Fitting an antibody to a helical face of a bacterial DUF2249 protein

This site posed a problem of mixed chemistry. Its helices displayed methionine, proline, tyrosine and leucine beside histidines and glutamates, with strands running along one edge. A binder had to cover the greasy side chains without stranding polar groups that would otherwise be satisfied by water.

The target was a bacterial DUF2249 domain-containing protein with this sequence: MTTSFAATVNATEYPPHLKHKVIFETFDGLKAGEAMLLVNDHDPMPLHYQFELERPGIYEWEYIEKGPEWFRIRIGRIDGSSANA

The starting antibody Fv was: VH: EVQLQESGPSLVKPSQTLSLTCSVTGDSVSSGGWSWIRKFPGNKLEYMGYISSNGNTYYHPSLKSRISITRDTSKNQYYLQLNSVTTEDTATYYCASISDRVWGAGTTVTVSS VL: DIVLTQSPATLSVTPGDSVSLSCRASQSVDDLLHWYQQKSHESPRLLIKYASESLSGIPSRFSGSGSGTDFTLSINSVETEDFGMYFCQQIGGYPLTFGGGTKLEIK

Here is the predicted structure of the unmutated complex.
């Protein structure tokens, strides 16, 4: 078990209209058991809600760093489509 | 099919704590995210907050100092606790599943002396 | 907070009419906007997600358009079962917010 990430997305590097797309495309490219690191300058609460809405049961969300300046979140992909049904 | 049912008091006195329960059937409360939403007299809706599948909570900033959303996986329930209520908290309270997009029928709570 | 302003507040129509309901956001929410229907004595039901995405089980006469700050829910040929309240909700900003609603009623 490793803490390495298959991808890293720093949301502050993208214009607002691309952040959602980049983050979800990155997540969708992960294999089960892999994770991405999301880096942001504020708590991405709306994004977490969007994951609950659009990828139920197949993602993990763990804060690695929770402010005040930087938020780093591990977003893991689990093999969950049949296990979550 | 996921079903949600709110329960709790219909009348609460000012300065007391409002406690509501949402009973979930057809899915595990630990496998999804769950919301509390309220509708004020006059049909205004307010998103109060949610608890995510991983147990993180998010609250409306105006409620943050007095709201708590928790869950109990052994009972398959999740809860709203709202401290220090006033008459402005009179509303119909709904529990809702985020991913299944299902709402409970709602329970009306009146805050009055 | 992102304020969603819905207009008109009430829309009176005859079954068979086609109508448009407006939702305007105080700042851009991209396409992160949902539409809900709430009929009398019922819980809200999601009609359209992400401004324009259709959902299984929702009649095709419902459609959504718009992005940024200006959004429209269209109902092509209103049926008697469509009367009730319609709310927009944004999920792009914190806190999540709803519009004030449009009441669709029989003329």

All structures and outcomes here were computed, so every statement about binding is a prediction and none is a measurement. Numbering runs sequentially along each chain, without an antibody scheme. Antibody residues are marked heavy-chain or light-chain, and all others belong to the target. Each round was built on, and compared with, the best design up to then, called the working design.

Round 1 combined heavy-chain Y to F at position 50, heavy-chain I to L at position 98 and light-chain Y to L at position 94. Predicted affinity was far lower, and the set was dropped. The original residues had covered much of the helical face, reaching M45, P46, Y49, E52 and L53. The mutant could not be placed reliably on the target, so no single mutation could be blamed.

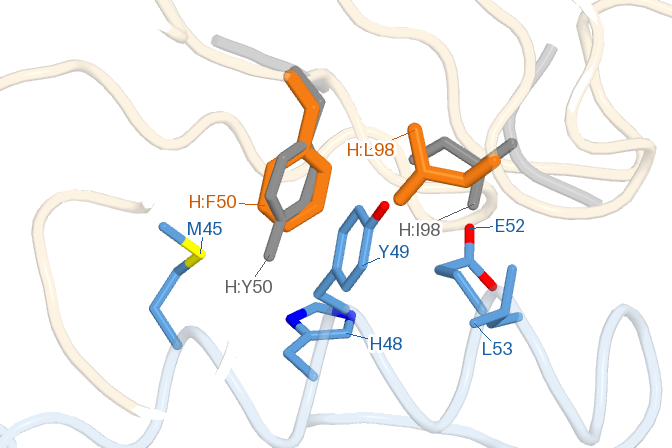
Heavy-chain Y to F at position 50 and I to L at position 98 near M45, Y49, E52 and L53, with old side chains gray, new ones orange and target residues blue. These views use one predicted model apiece and draw its polar contacts as dashes; the text goes by what most predictions agree on, which may be fewer bonds.

Round 2 tried heavy-chain Y to F at position 50 alone, and predicted affinity was higher. This CDR-H2 tyrosine had rested against Y49 and hydrogen-bonded to the backbone of M45 and Y49. Phenylalanine gave up those bonds and lay against both residues, while heavy-chain N54 stopped packing against W61. Helical backbone groups are largely satisfied already, so the hydroxyl may not have repaid the cost of burying it. This became the working design.

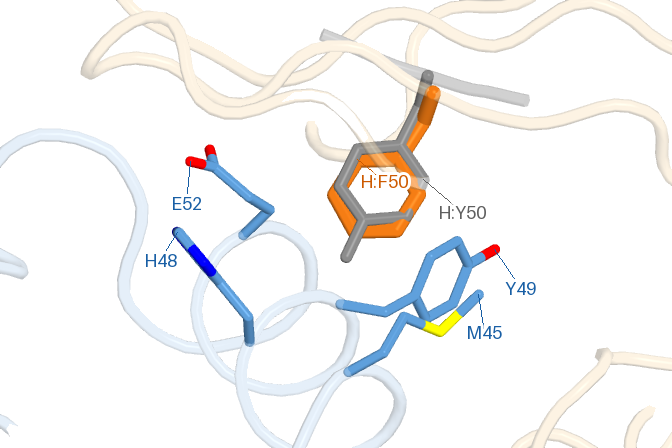
Heavy-chain Y to F at position 50, with M45, H48 and Y49.

In round 3, heavy-chain Y to F at position 58 gave much lower predicted affinity and was discarded. The ring still met M45 and H48, but the hydrogen bonds to H48 and Y63 disappeared, and a new one from light-chain D30 to the H17 backbone did not compensate. Unlike the hydroxyl at heavy-chain position 50, this one had side-chain partners, which probably made it worth burying.

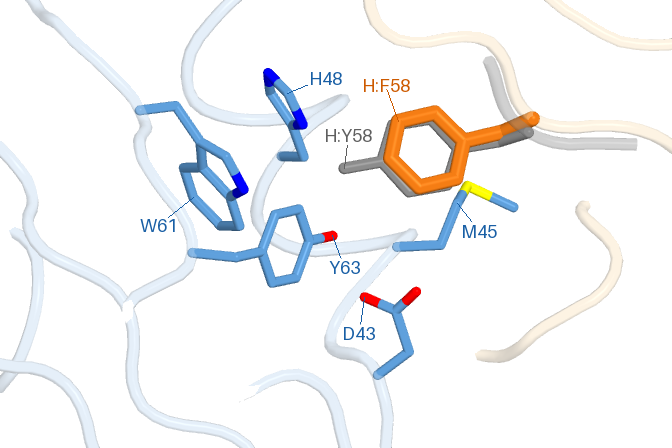
Heavy-chain Y to F at position 58, with M45, H48 and Y63.

Round 4 changed light-chain L to F at position 96, in CDR-L3, with little effect on predicted affinity. The larger ring added P46 to the existing contact with Y49, but light-chain I91 lost its backbone hydrogen bond to Q50. Gain and loss may have cancelled, and leucine stayed.

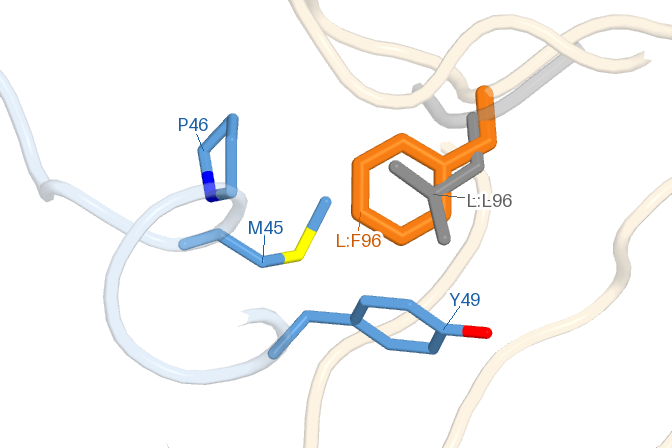
Light-chain L to F at position 96, with P46 and Y49.

Round 5 made heavy-chain G to V at position 33, and predicted affinity fell sharply. The CDR-H1 glycine had used its backbone to hydrogen-bond to E52, whereas valine merely pressed against that glutamate. Heavy-chain S53 also lost its backbone bond to E52, heavy-chain S52 left H48, and heavy-chain R101 left L53. A branched side chain apparently crowded a spot that needed close backbone approach, so glycine was retained.

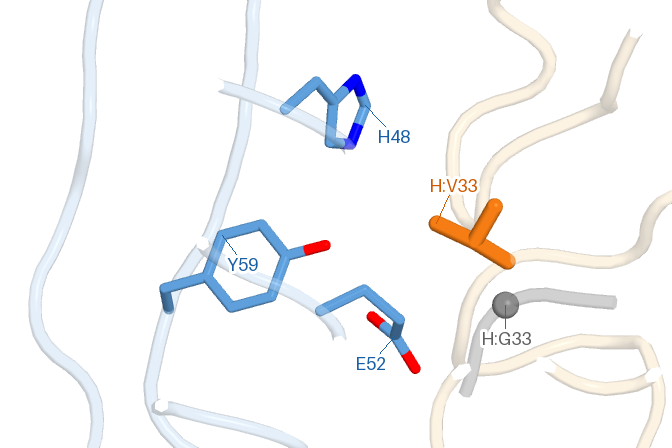
Heavy-chain G to V at position 33, with H48, E52 and Y59.

Round 6 joined heavy-chain Y to F at position 58, heavy-chain R to G at position 101 and light-chain I to V at position 91. Predicted affinity was far lower, and none was kept. The hydrogen bonds to H48 and Y63 vanished again, as did the arginine's contact with L53. Valine preserved the contacts with Y49 and Q50, and light-chain L32 picked up Q50. Given round 3, the missing hydroxyl could have been enough to explain the decline.

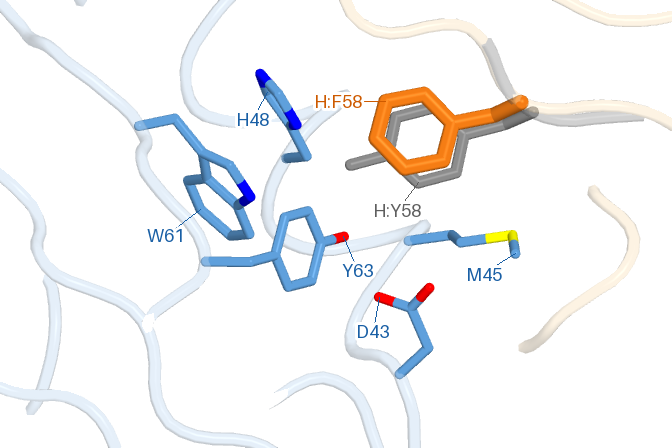
Heavy-chain Y to F at position 58, with D43, M45, H48 and Y63.

For round 7, the mutations were heavy-chain Y to W at position 58, heavy-chain S to D at position 99 and light-chain Y to D at position 50. They brought a large drop in predicted affinity and were set aside. No dependable bound arrangement emerged. The replaced residues had contacted M45, H48 and Y63, then P56, then L53 and E54, respectively. An aspartate near E54 could have been repelled, and tryptophan lacks tyrosine's hydroxyl, but neither explanation was tested separately.

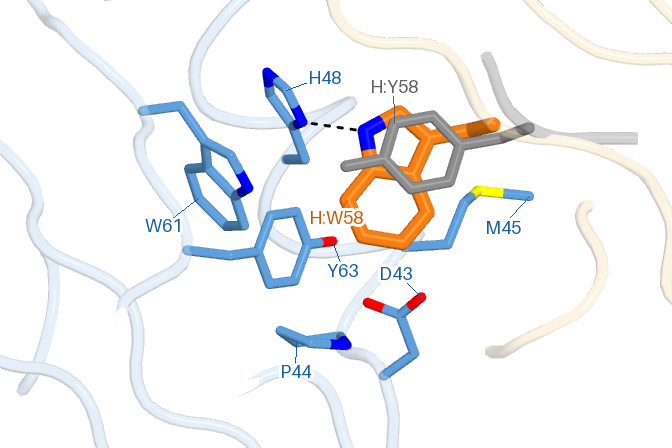
Heavy-chain Y to W at position 58, with M45, H48, W61 and Y63.

Round 8, heavy-chain N to Q at position 54, raised predicted affinity. Asparagine had hydrogen-bonded to the W61 backbone. Glutamine, longer by a methylene, bonded to the backbone of both Y59 and W61 and nestled against H48, Y59, E60 and W61. Heavy-chain S52 also gained a hydrogen bond to H48. The extra reach probably let the amide make better use of the exposed strand backbone, and the mutation entered the working design.

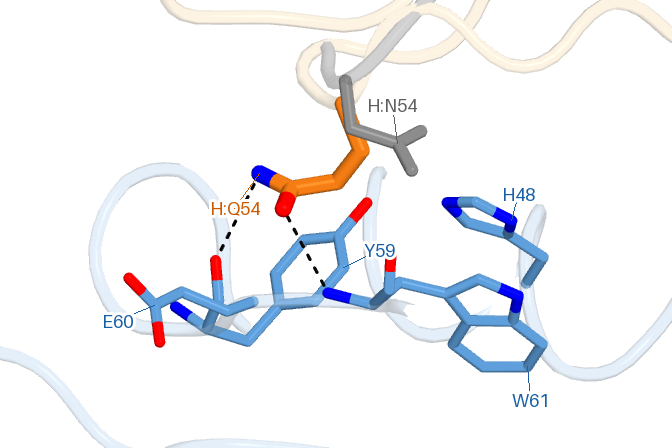
Heavy-chain N to Q at position 54, with H48, Y59, E60 and W61.

Round 9 brought together heavy-chain S to Y at position 53, light-chain G to D at position 92 and light-chain Y to W at position 94. Predicted affinity was higher, and all three were carried forward. The new tyrosine kept the backbone bond to E52 and traded serine's side-chain bond for packing against E52 and Y59, plus a bond to the Y59 backbone. Meanwhile, heavy-chain Q54 gave up H48 and its Y59 bond, and heavy-chain S52 lost its H48 bond. Tryptophan covered M45 and P46 as tyrosine had, and aspartate, like glycine, only grazed P46 and Q50. This round could not apportion the credit.

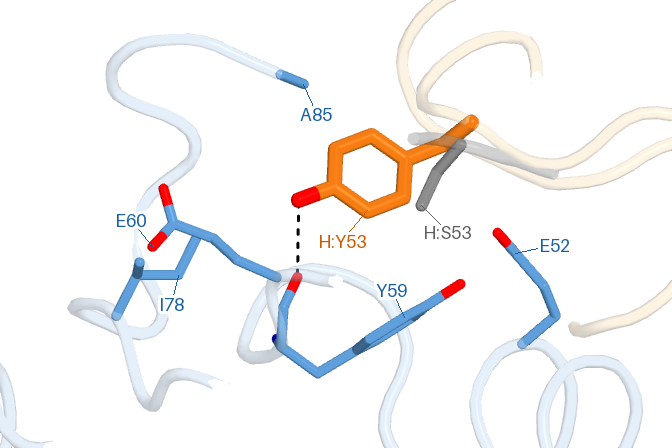
Heavy-chain S to Y at position 53, with E52, Y59 and E60.

With heavy-chain S to Y at position 52 in round 10, predicted affinity was much lower. Serine had fitted against H48 and E52, while the ring reached H48, Y59 and W61. Although heavy-chain Y58 gained a hydrogen bond to W61, heavy-chain Y53 lost its hold on E52 and its bond to Y59. The bulk seemed to displace its neighbour, and the mutation was rejected.

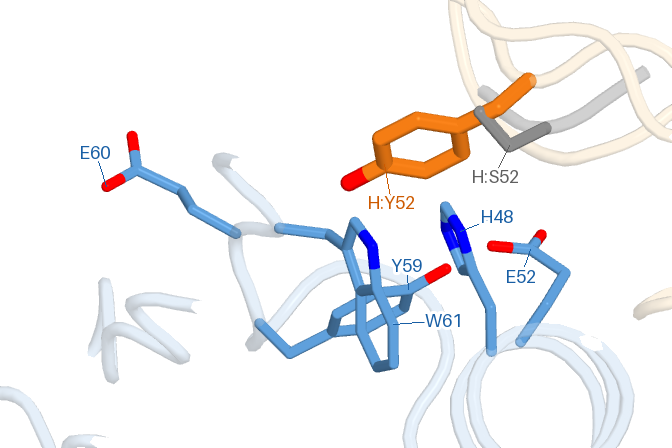
Heavy-chain S to Y at position 52, with H48, E52, Y59 and W61.

Round 11 reverted heavy-chain Y to S at position 53, leaving predicted affinity about the same. Serine regained its side-chain bond to E52, and the contacts that heavy-chain S52 and Q54 had lost in round 9 returned, though heavy-chain S52 no longer leaned on E52. The two arrangements looked interchangeable, which suggested that the gain in round 9 came from one or both light-chain mutations. Tyrosine remained in the working design.

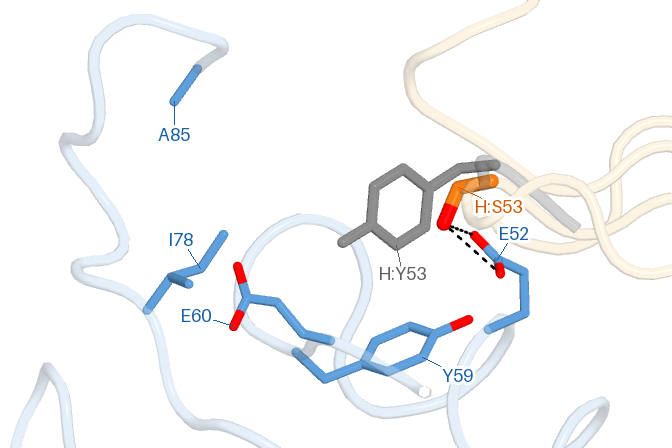
Heavy-chain Y to S at position 53, with E52, Y59 and E60.

In round 12, light-chain I to L at position 91 made no real difference to predicted affinity and was not adopted. Leucine lost the contact with Y49 but preserved the backbone hydrogen bond to Q50, so that side-chain contact appeared dispensable.

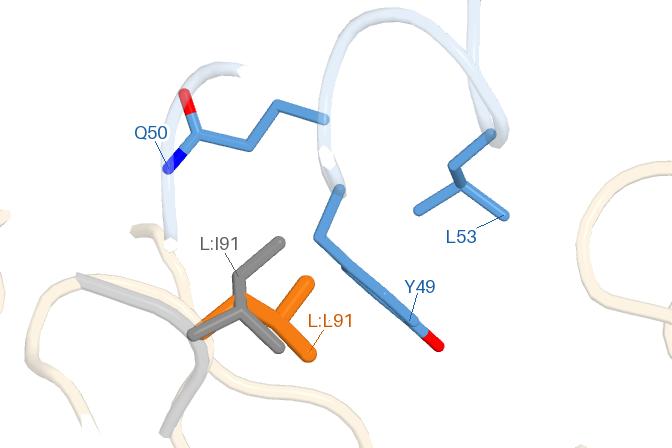
Light-chain I to L at position 91, with Y49, Q50 and L53.

Round 13 introduced light-chain G to E at position 93, and predicted affinity held steady. Both residues only skimmed P46. The added charge found no partner and probably stayed in water, and glycine was kept.

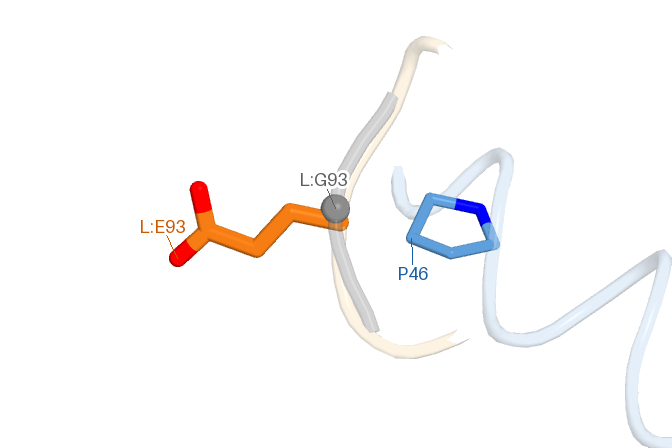
Light-chain G to E at position 93, with P46.

Predicted affinity after round 14, light-chain L to S at position 32, was essentially unchanged. This CDR-L1 leucine had touched H20, whereas serine only brushed Q50, and light-chain Y50 gained contact with L53. The H20 contact seemed minor or easily replaced, and the working design stood.

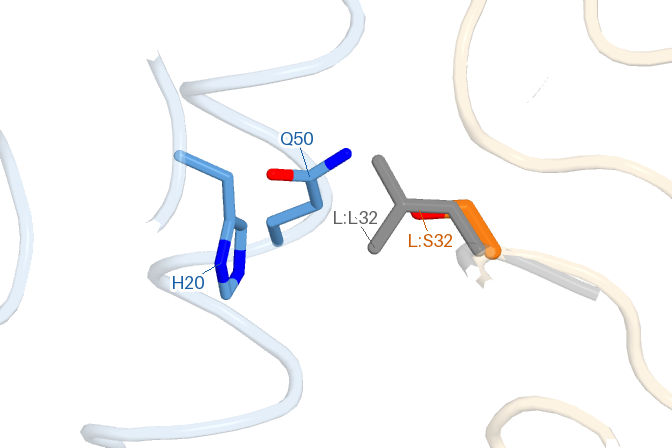
Light-chain L to S at position 32, with H20 and Q50.

Round 15 tested heavy-chain S to N at position 52, which lowered predicted affinity greatly. Asparagine gained a hydrogen bond to H48 but lost contact with E52. Around it, packing was lost between heavy-chain Y53 and E52, heavy-chain Q54 and E60, and heavy-chain N56 and H48. Together with round 10, this suggested that even modest extra bulk here unsettled CDR-H2. Serine stayed.

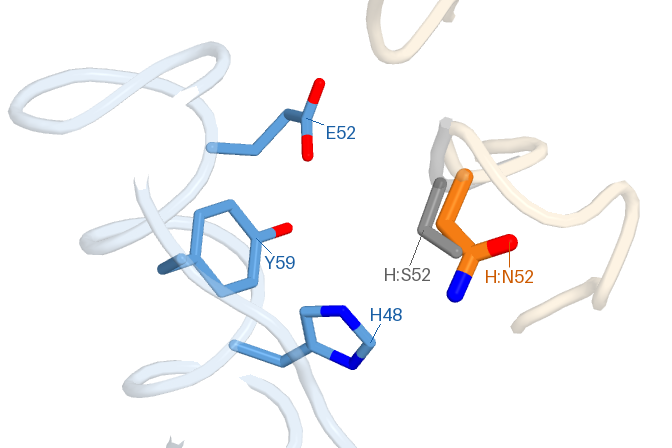
Heavy-chain S to N at position 52, with H48, E52 and Y59.

Round 16 trimmed light-chain Y to A at position 50, and predicted affinity hardly moved. The CDR-L2 tyrosine had lain against E54 and hydrogen-bonded to it. Alanine made no lasting contact, but light-chain K49 formed a salt bridge with E54, perhaps making up the loss. The mutation was not kept.

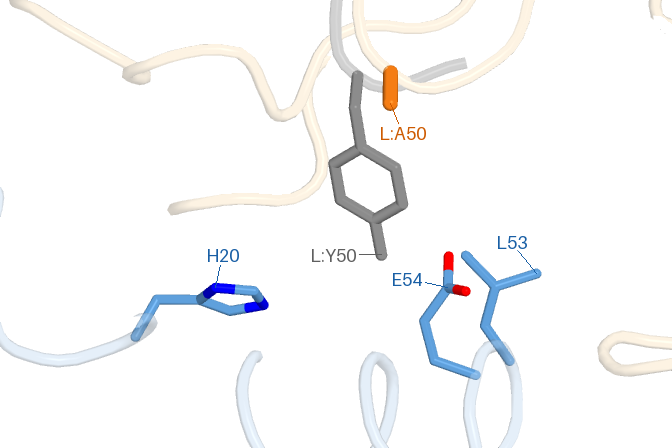
Light-chain Y to A at position 50, with H20, L53 and E54.

Round 17 combined heavy-chain N to A at position 56, heavy-chain S to V at position 99 and light-chain L to V at position 96. Predicted affinity was lower, and the set was dropped. Heavy-chain V99 still met P56, but heavy-chain A56 scarcely reached H48 and light-chain V96 fell short of Y49. Thinner coverage of the helix was a plausible cause, though the effects were not separated.

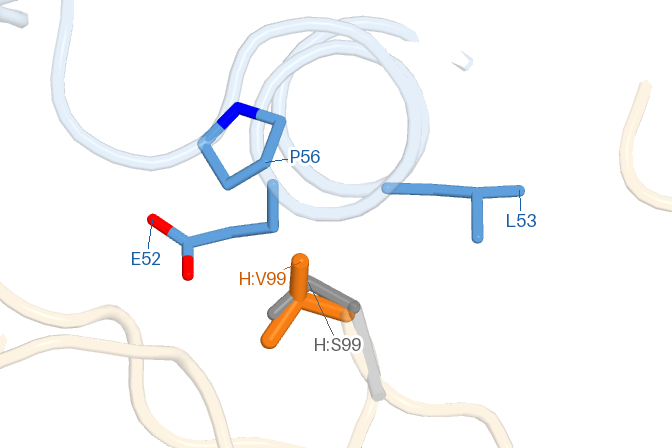
Heavy-chain S to V at position 99, with E52, L53 and P56.

Round 18 made heavy-chain N to I at position 56, light-chain L to A at position 32 and light-chain D to N at position 92. Predicted affinity stayed level, so the working design was unchanged. Isoleucine maintained the contact with H48, alanine gave up H20 as light-chain Y50 picked up L53, and asparagine remained as marginal to P46 and Q50 as aspartate. Barring offsetting effects, the charge at light-chain position 92 mattered little, hinting that light-chain W94 lay behind the gain in round 9.

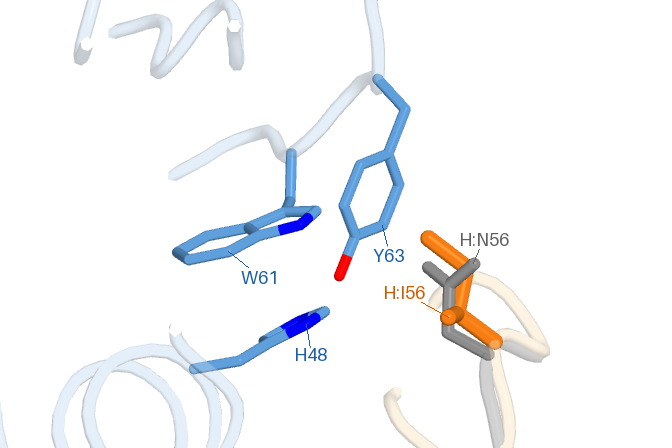
Heavy-chain N to I at position 56, with H48, W61 and Y63.

The best design overall was the one from round 9, with a confidently modelled interface and far higher predicted affinity than the start. It carried heavy-chain F50, Y53 and Q54 and light-chain D92 and W94: VH: EVQLQESGPSLVKPSQTLSLTCSVTGDSVSSGGWSWIRKFPGNKLEYMGFISYQGNTYYHPSLKSRISITRDTSKNQYYLQLNSVTTEDTATYYCASISDRVWGAGTTVTVSS VL: DIVLTQSPATLSVTPGDSVSLSCRASQSVDDLLHWYQQKSHESPRLLIKYASESLSGIPSRFSGSGSGTDFTLSINSVETEDFGMYFCQQIDGWPLTFGGGTKLEIK

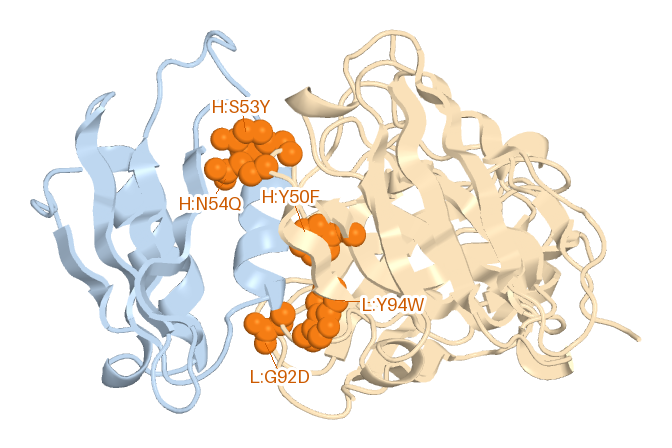
The whole final complex, with the target pale blue, the antibody pale orange and side chains that differ from the start as orange spheres.

The predictions favored a binder centred on the helix from M45 to L53. Around M45, P46 and Y49, they favored hydrophobic cover: phenylalanine at heavy-chain position 50, leucine or phenylalanine at light-chain position 96 and, less certainly, tryptophan at light-chain position 94. Heavy-chain I98 also covered Y49 and L53, but was never varied alone. Polar groups did best with well-placed partners, namely the heavy-chain Y58 hydroxyl with H48 and Y63, and the heavy-chain Q54 amide with the W61 backbone.

Near E52, the predictions favored keeping heavy-chain G33 and S52 small, while heavy-chain position 53 accepted serine or tyrosine. Light-chain positions 32, 50 and 91 to 93 tolerated several changes, though a set that put aspartate near E54 fared poorly. The clearest things to avoid were removing the hydroxyl at heavy-chain position 58 and adding bulk beside E52 at heavy-chain positions 33 and 52, even when the larger side chain made new contacts of its own.